The target is a bacterial thioredoxin family protein.

Target sequence: MSDVLWQPDYEAAVKEASTSNRPILLELYMDGCGHCARLHKETLVDEKVVAAVNAGFVPVRHEGRGRMDLVKKFDVKGAPTTLILSPQGQEKHRFVGFHDPGEYLRELGKIS

Starting nanobody (VHH) sequence, numbered sequentially along the chain: EVQLVESGGGLVQAGGSLRLSCVASGITIGSHMMAWYRQPPGNERDWVATIIGDFTNYADSVKGRFTVSRDNAKNTLYLQMNSLEPEDTATYYCWDVRYDIWGQGTLVTVSS

The predicted pose of the binder on its target:
């Protein structure tokens, strides 16, 4: 178990989520964002976080300036923003900024 | 104090069924992310199933045979295991993602 199994793009994630009936984890980040870099290097490599994300979600991430349609669709105002969407694309939860592995796991657990 | 306690394990013949329970105390399970893992003798802990709200996901090796569910009135997570095979022999653990807490495990032995 080494990495989060990121889908190639949001559209692929939507298709996979619809098929598997799993929620989508969508991260919108920005290149050059310190909090984003820290999240990627510290939290999204943690063994428990990787296990939880891969087991429970269809994960996808995009640089926001390359996907302004998603930034607008979900009214994203900060980076990194992590969105939890139903398999049909409805927002169920979001959290913004750096979260260490424990905090990240707690945020994932808030999905109802 | 938050605790998870698994039960329902035992010895069963191949083709049989067992229902595992994971009773939570100190927290309300609700719709929070929870998972079942198993550790075969002498091996690493493997993911089995995840439940988040109404969404479920399963390891390929158990799809169609195992069902995860919960009963909020009893504050209990279940794993219904049907068509058991000797390869299902393991200690089964429940995991609460929000609190990063594991139960002590319940042993399932499937004999041929």
């Amino acid at each position: 178990m080494s990495d989060v199994l990121w889908q190639p793009d949001y559209e692929a994630a939507v298709k996979e989520a619809s098929t598997s009936n799993r929620p989508i984890l969508l991260e919108l980040y920005m290149d050059g964002c310190g909090h984003c870099a820290r999240l990627h290097k510290e939290t999204l490599v943690d063994e428990k976080v990787v296990a939880a994300v891969n087991a429970g979600f269809v994960p996808v991430r995009h640089e926001g300036r390359g996907r302004m349609d998603l930034v607008k669709k979900f009214d994203v105002k900060g980076a990194p923003t992590t969105l939890i969407l139903s398999p049909q694309g409805q927002e169920k939860h979001r959290f913004v900024g750096f979260h260490d592995p424990g905090e990240y796991l707690r945020e994932l657990g808030k999905i109802s | 104090e938050v605790q998870l306690v698994e039960s329902g394990g035992g010895l069963v013949q191949a083709g049989g069924s067992l229902r595992l329970s994971c009773v939570a105390s100190g927290i309300t399970i609700g719709s929070h992310m929870m998972a079942w893992y198993r550790q075969p003798p002498g091996n690493e802990r493997d993911w089995v199933a995840t439940i988040i709200g109404d969404f479920t996901n399963y390891a390929d090796s158990v799809k169609g045979r195992f069902t995860v569910s919960r009963d909020n009135a009893k504050n209990t997570l279940y794993l219904q295991m049907n068509s058991l095979e000797p390869e299902d022999t393991a200690t089964y653990y429940c995991w609460d993602v929000r609190y990063d807490i594991w139960g002590q495990g319940t042993l399932v032995t499937v004999s041929s």

All structures and outcomes described here are computed, from predicted models assessed at the binding interface, and none is measured.

The first trial makes the mutation T50Q in the binder's CDR2, and it is predicted to be harmful. Glutamine keeps the polarity of threonine but trades a short, branched side chain for a longer, more flexible one. Neither the starting design nor the variant can be placed reliably on the target, so no contacts explain the difference. The starting design remains the baseline, the best design so far and the one on which the next mutation is made.

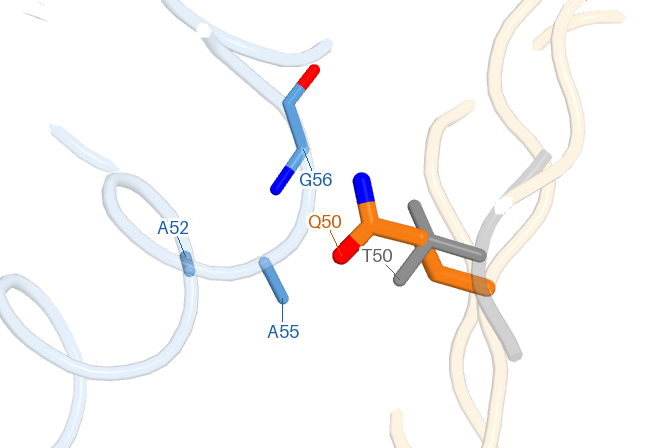
The T50Q site near target Ala52, Ala55 and Gly56, with the old side chain in gray, the new one in orange and the target's residues in blue. Dashes in these pictures mark polar contacts in a single prediction; a bond that most other predictions lack is treated as absent in the text.

With M33L, in CDR1, the modelled interaction gets weaker. Both residues are hydrophobic and similar in size, although leucine is branched and less able to adapt its shape than methionine. The binder's position on the target is uncertain before and after, so the loss cannot be traced to a particular contact. Met33 is kept.

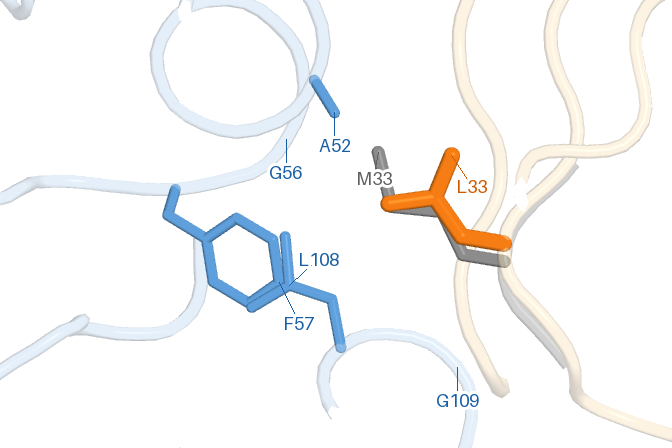
M33L, shown with target Ala52, Gly56, Phe57, Leu108 and Gly109.

The mutation I52W, in CDR2, also reduces predicted binding. It puts a broad indole ring where the binder had a compact aliphatic side chain. The variant has no more dependable a placement than the baseline, which leaves it unclear whether the added bulk is the cause. Ile52 stays.

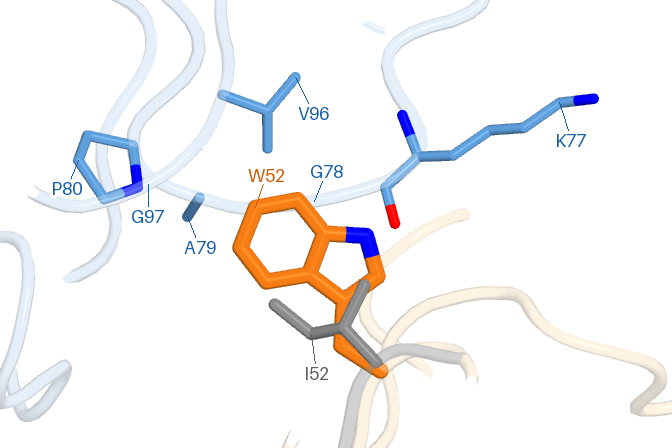
I52W beside target Lys77, Gly78, Ala79, Pro80, Val96 and Gly97, with the old binder laid onto the new pose.

Further along CDR2, N57G is predicted to be harmful. Glycine removes the side-chain amide and gives the backbone more freedom, either of which could matter. With both models still uncertain, these possibilities cannot be separated, and the baseline is unchanged.

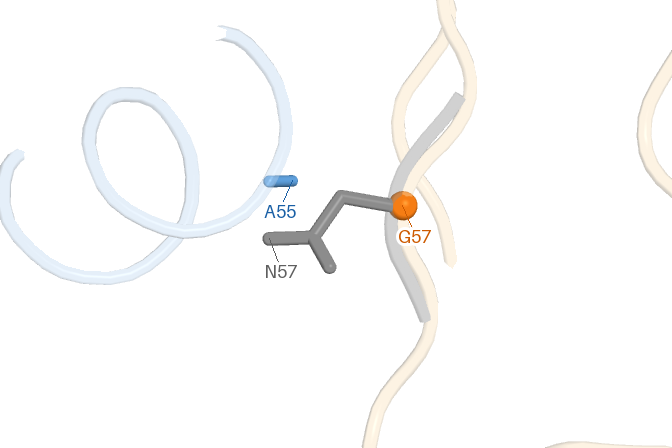
N57G near target Ala55, with the old binder laid onto the new pose.

Predicted binding is greatly improved by F55R, another CDR2 mutation. With Phe55 the binder has no well-defined position on the target. With Arg55 it acquires one, and the new side chain rests against target Asn21 and Pro87, which lie in separate loops. Arginine combines a long stem with a flat, polar guanidinium group, and this plausibly suits a site formed by an amide and a proline ring better than a wholly nonpolar phenyl group does. The effect extends beyond one residue, since all three CDRs now have contacts that can be interpreted. F55R is carried forward in the new baseline.

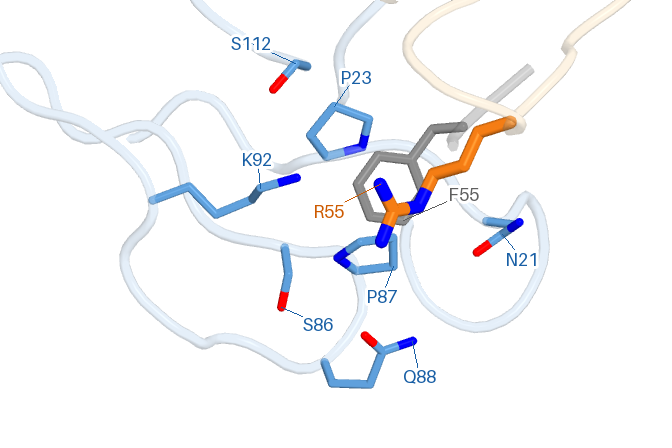
F55R, shown with target Asn21, Pro23, Ser86, Pro87, Gln88, Lys92 and Ser112.

When W95L is introduced in CDR3, the modelled interaction gets much weaker. In the baseline, the binder's Trp95 lies across target Lys48, Ala51, Ala52 and Leu105, bridging two helices. The small alanines leave room for a broad ring, while the leucine and the lysine stem offer further nonpolar surface. Leu95 is hydrophobic too, but probably too small to cover this patch, and the variant loses its defined placement. Trp95 is retained.

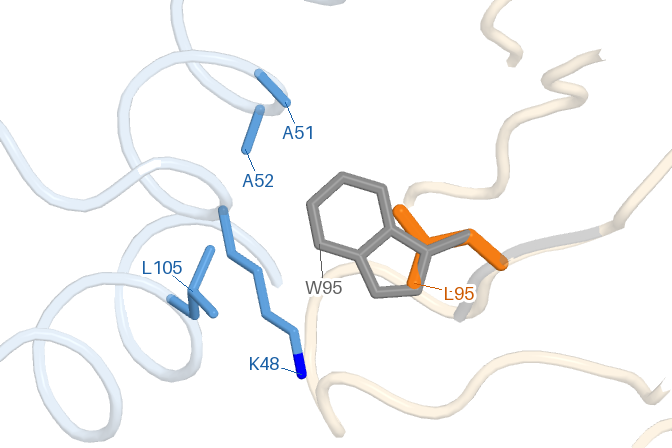
W95L with target Lys48, Ala51, Ala52 and Leu105, the variant being laid onto the earlier design's pose.

The conservative mutation I52L is predicted to be very harmful. The binder's Ile52 nestles among target Pro23, Gly56, Ile111 and Ser112, whereas the Leu52 variant cannot be docked with confidence. Isoleucine and leucine have the same atoms and differ in where they branch, so the result suggests that this largely nonpolar site selects for shape as well as hydrophobicity. The earlier loss with tryptophan is compatible with that reading, although it comes from uncertain models. The baseline keeps Ile52.

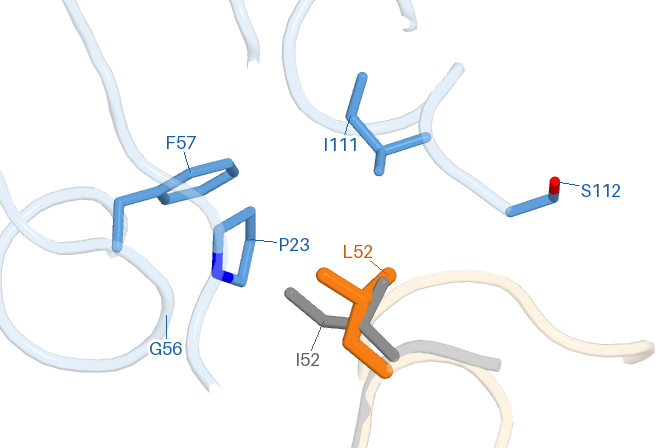
I52L, shown with target Pro23, Gly56, Phe57, Ile111 and Ser112.

The next trial, R55Q, reduces predicted binding. Gln55 still meets target Pro87 but no longer touches Asn21, and the binder's nearby Ile52 loses its contact with target Ser112. Glutamine is shorter than arginine and uncharged, and it seems to preserve the overall arrangement without engaging both target loops. A change at position 55 can evidently alter how its CDR2 neighbour sits as well. Arg55 remains in place.

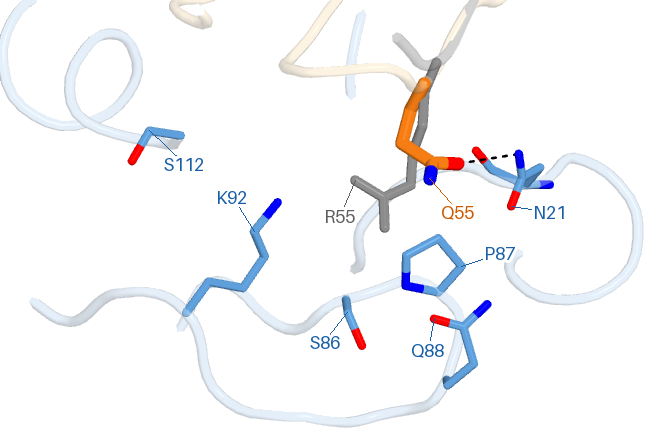
R55Q, shown with target Asn21, Ser86, Pro87, Gln88, Lys92 and Ser112.

In CDR3, V97L makes the modelled interaction far weaker. The binder's Val97 only grazes target Ala52 and Leu105, yet with Leu97 the complex is no longer reliably defined. Such light contacts do little to explain so large a loss. The longer side chain may crowd the target's helices, or the loop may depend on valine's branching close to the backbone to hold its shape. The mutation is discarded.

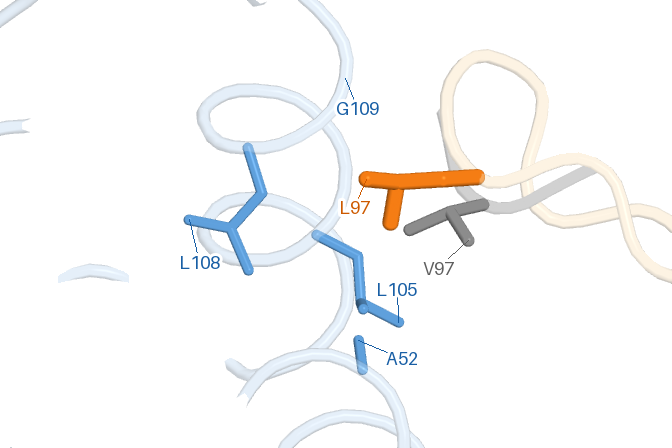
V97L, shown with target Ala52, Leu105, Leu108 and Gly109.

Predicted binding is sharply reduced by R55K. The contacts of the binder's Arg55 with target Asn21 and Pro87 give way to a model in which the whole binder's position is doubtful. Lysine keeps the positive charge and much of the length, yet fares worse than neutral glutamine. Charge alone is therefore an unlikely explanation for arginine's advantage, and a flat, hydrogen-bonding end group, which glutamine also has, may count for more. Arg55 is kept.

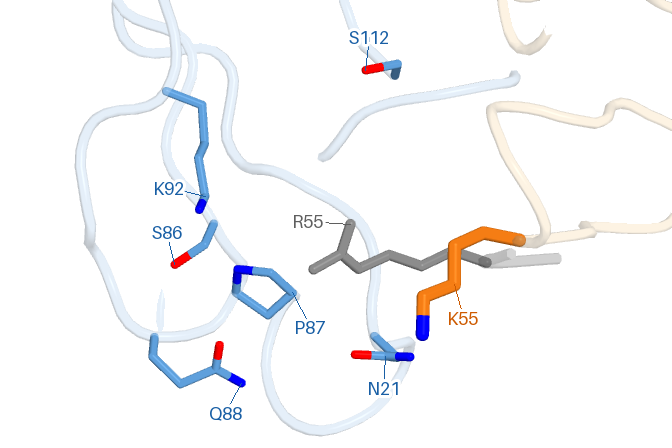
R55K, shown with target Asn21, Ser86, Pro87, Gln88, Lys92 and Ser112.

The CDR3 mutation R98Q is predicted to be strongly harmful. The binder's Arg98 lies against target Gly109, where the absence of a side chain allows a close approach to the helix backbone. With Gln98, no trustworthy arrangement is found. Arginine's length may help it cover that surface, but it makes no salt bridge here, and its modest contact does not account for the size of the effect. The baseline stands.

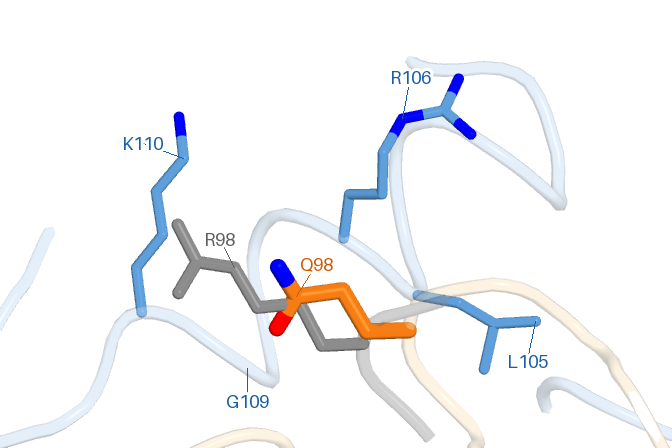
R98Q, shown with target Leu105, Arg106, Gly109 and Lys110.

With H32M, in CDR1, predicted binding falls steeply. The binder's His32 forms a hydrogen bond to the backbone of target Gly109, near the end of the last helix. Methionine offers neither a comparable polar group nor a rigid ring, and the variant fails to settle in a credible position. Either missing feature could be responsible, and this trial alone does not distinguish them. His32 stays.

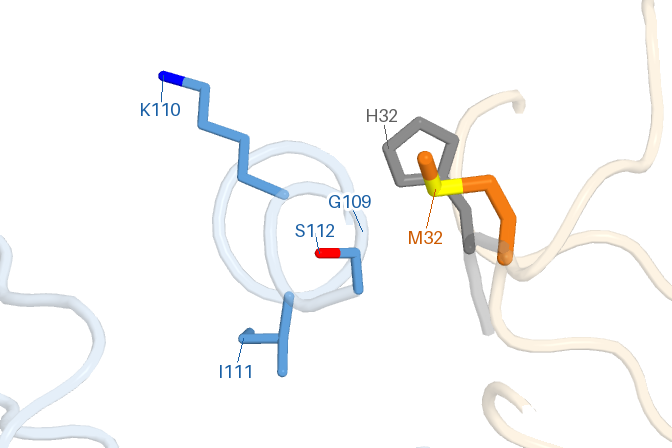
H32M, shown with target Gly109, Lys110, Ile111 and Ser112.

The modelled interaction also gets much weaker with R98Y. The contact between the binder's Arg98 and target Gly109 is replaced by a complex too uncertain to interpret. Tyrosine is large, but it is stiff and uncharged, so in this baseline bulk does not appear to substitute for arginine's flexible, charged side chain. The mutation is not carried forward.

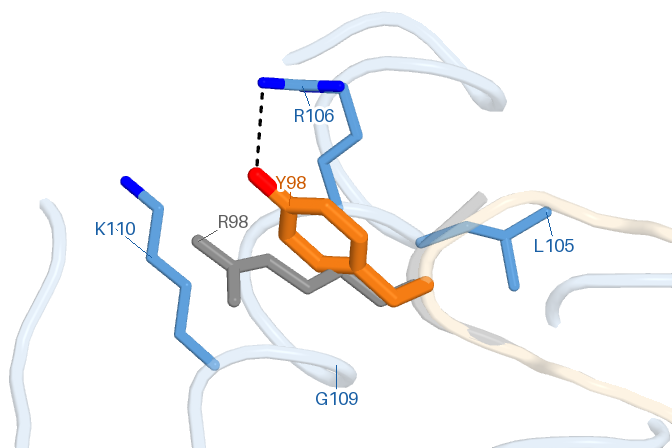
R98Y, shown with target Leu105, Arg106, Gly109 and Lys110.

The mutation H32Y is predicted to be helpful. The binder gives up the hydrogen bond from His32 to the backbone of target Gly109, and Tyr32 instead leans against target Lys110 and Ser112 at the C-terminus. That hydrogen bond is thus dispensable. Taken together with methionine, the result suggests that position 32 favors a flat aromatic ring with a polar edge, and that the larger ring covers the end of the target more effectively. H32Y joins F55R in the baseline.

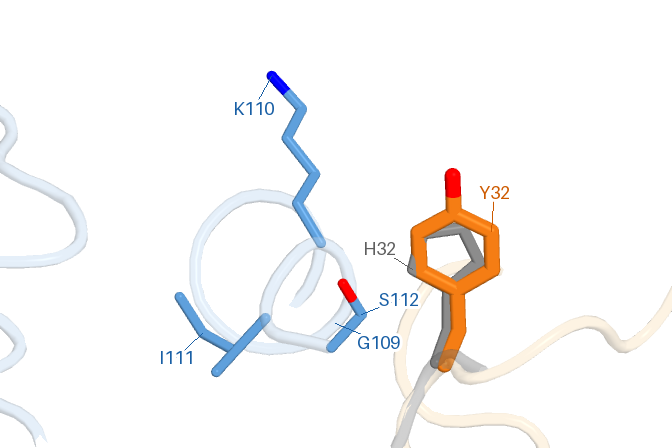
H32Y, shown with target Gly109, Lys110, Ile111 and Ser112.

Applied to the baseline that now carries Tyr32, R55K again greatly reduces predicted binding. This time the model is clear enough to show what changes. Lys55 touches target Asn21 but loses Pro87, and the binder's Ile52 comes away from target Pro23 and Phe57. Lysine and glutamine thus each keep a different one of arginine's partners, and both disturb Ile52. A reasonable inference is that arginine's reach and broad tip let it span the two loops while holding CDR2 in a position that seats Ile52. Arg55 is retained.

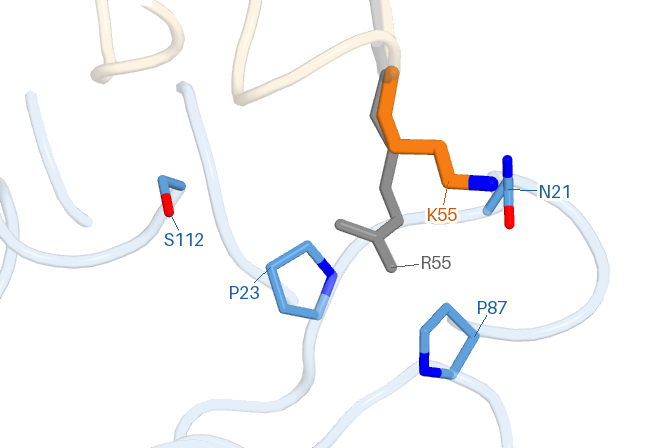
R55K, shown with target Asn21, Pro23, Pro87 and Ser112.

With N57F, in CDR2, the modelled interaction gets stronger. The binder's Asn57 makes a hydrogen bond to the backbone of target Ser20 and touches Arg22. Its replacement, Phe57, loses that bond but lies against both Asn21 and Arg22 of the target. An aromatic face can pack well on an amide and along an arginine side chain, and this probably outweighs a hydrogen bond that water could also supply. The earlier, less interpretable loss with glycine is consistent with a need for side-chain surface here. N57F is added to the baseline.

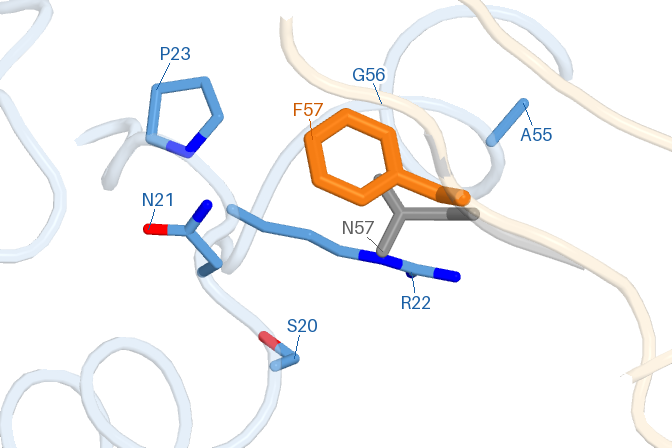
N57F, shown with target Ser20, Asn21, Arg22, Pro23, Ala55 and Gly56.

In the baseline with Tyr32 and Phe57, R98Y is predicted to be harmful, though less severely than before. Where the binder's Arg98 meets only target Gly109, Tyr98 also reaches Arg106 and Lys110, and the binder's framework residue Tyr37 gains a hydrogen bond to the backbone of target Ala51. Against these gains, the binder's Ile52 loses contact with target Phe57. The binder may shift to accommodate the ring at the expense of CDR2 packing, although the contacts do not settle the matter. A wider set of local contacts need not improve the interface as a whole, and Arg98 is kept.

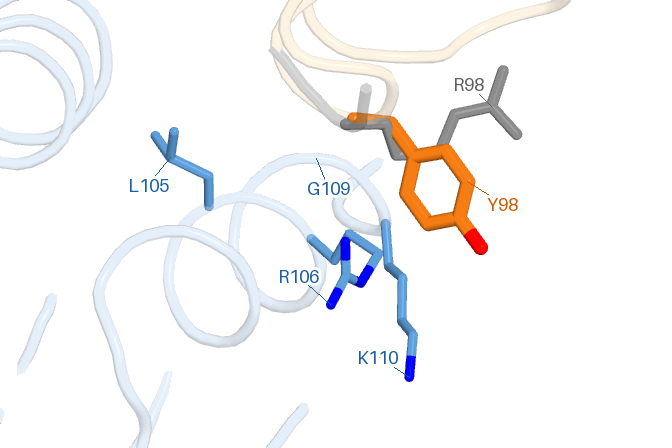
R98Y, shown with target Leu105, Arg106, Gly109 and Lys110.

The best design overall carries H32Y, F55R and N57F. Its predicted binding is far better than that of the starting design, and its interface is modelled with confidence.

Final sequence: EVQLVESGGGLVQAGGSLRLSCVASGITIGSYMMAWYRQPPGNERDWVATIIGDRTFYADSVKGRFTVSRDNAKNTLYLQMNSLEPEDTATYYCWDVRYDIWGQGTLVTVSS

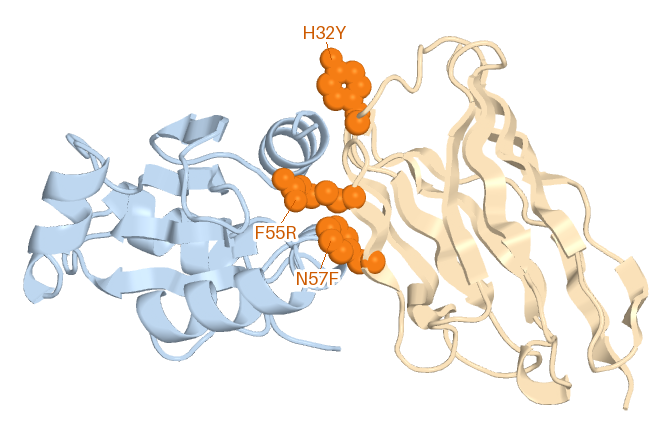
The whole final complex, with the target in pale blue, the binder in pale orange and the side chains that differ from the start as orange spheres.

For this target, the predictions favor a binder that covers a largely nonpolar helical surface and extends onto the adjoining loops. At the centre they favor a broad aromatic, Trp95, over target Lys48, Ala51, Ala52 and Leu105, and a precisely shaped aliphatic, Ile52, among target Pro23, Gly56, Phe57, Ile111 and Ser112. On the loops they favor arginine at binder position 55, which in the final model hydrogen-bonds to target Asn21 and rests on Pro87, and an aromatic ring at position 57 against target Asn21 and Arg22. The end of the target's last helix is best met by the binder's Tyr32, which finally lies on Gly109 and Lys110, together with a compact Val97 and a long Arg98 beside Gly109.

Around these, the binder's Met33 contacts target Ala52 and Phe57 and shares a backbone-to-backbone hydrogen bond with Gly109, while its Thr50 hydrogen-bonds to the backbone of target Ala55. The binder's Trp47 on target Ala55, Tyr99 on target Arg106 and Asp100 in a salt bridge with target Lys48 complete the modelled interface, though their importance is untested.

The predictions argue against shrinking Trp95, enlarging Val97, or exchanging Arg55 or Arg98 for the alternatives tried. Swaps that look conservative, such as isoleucine to leucine at 52 or arginine to lysine at 55, are among the most costly. At positions 32 and 57, by contrast, the models favor giving up a hydrogen bond to the target's backbone in return for an aromatic ring that fits its surface.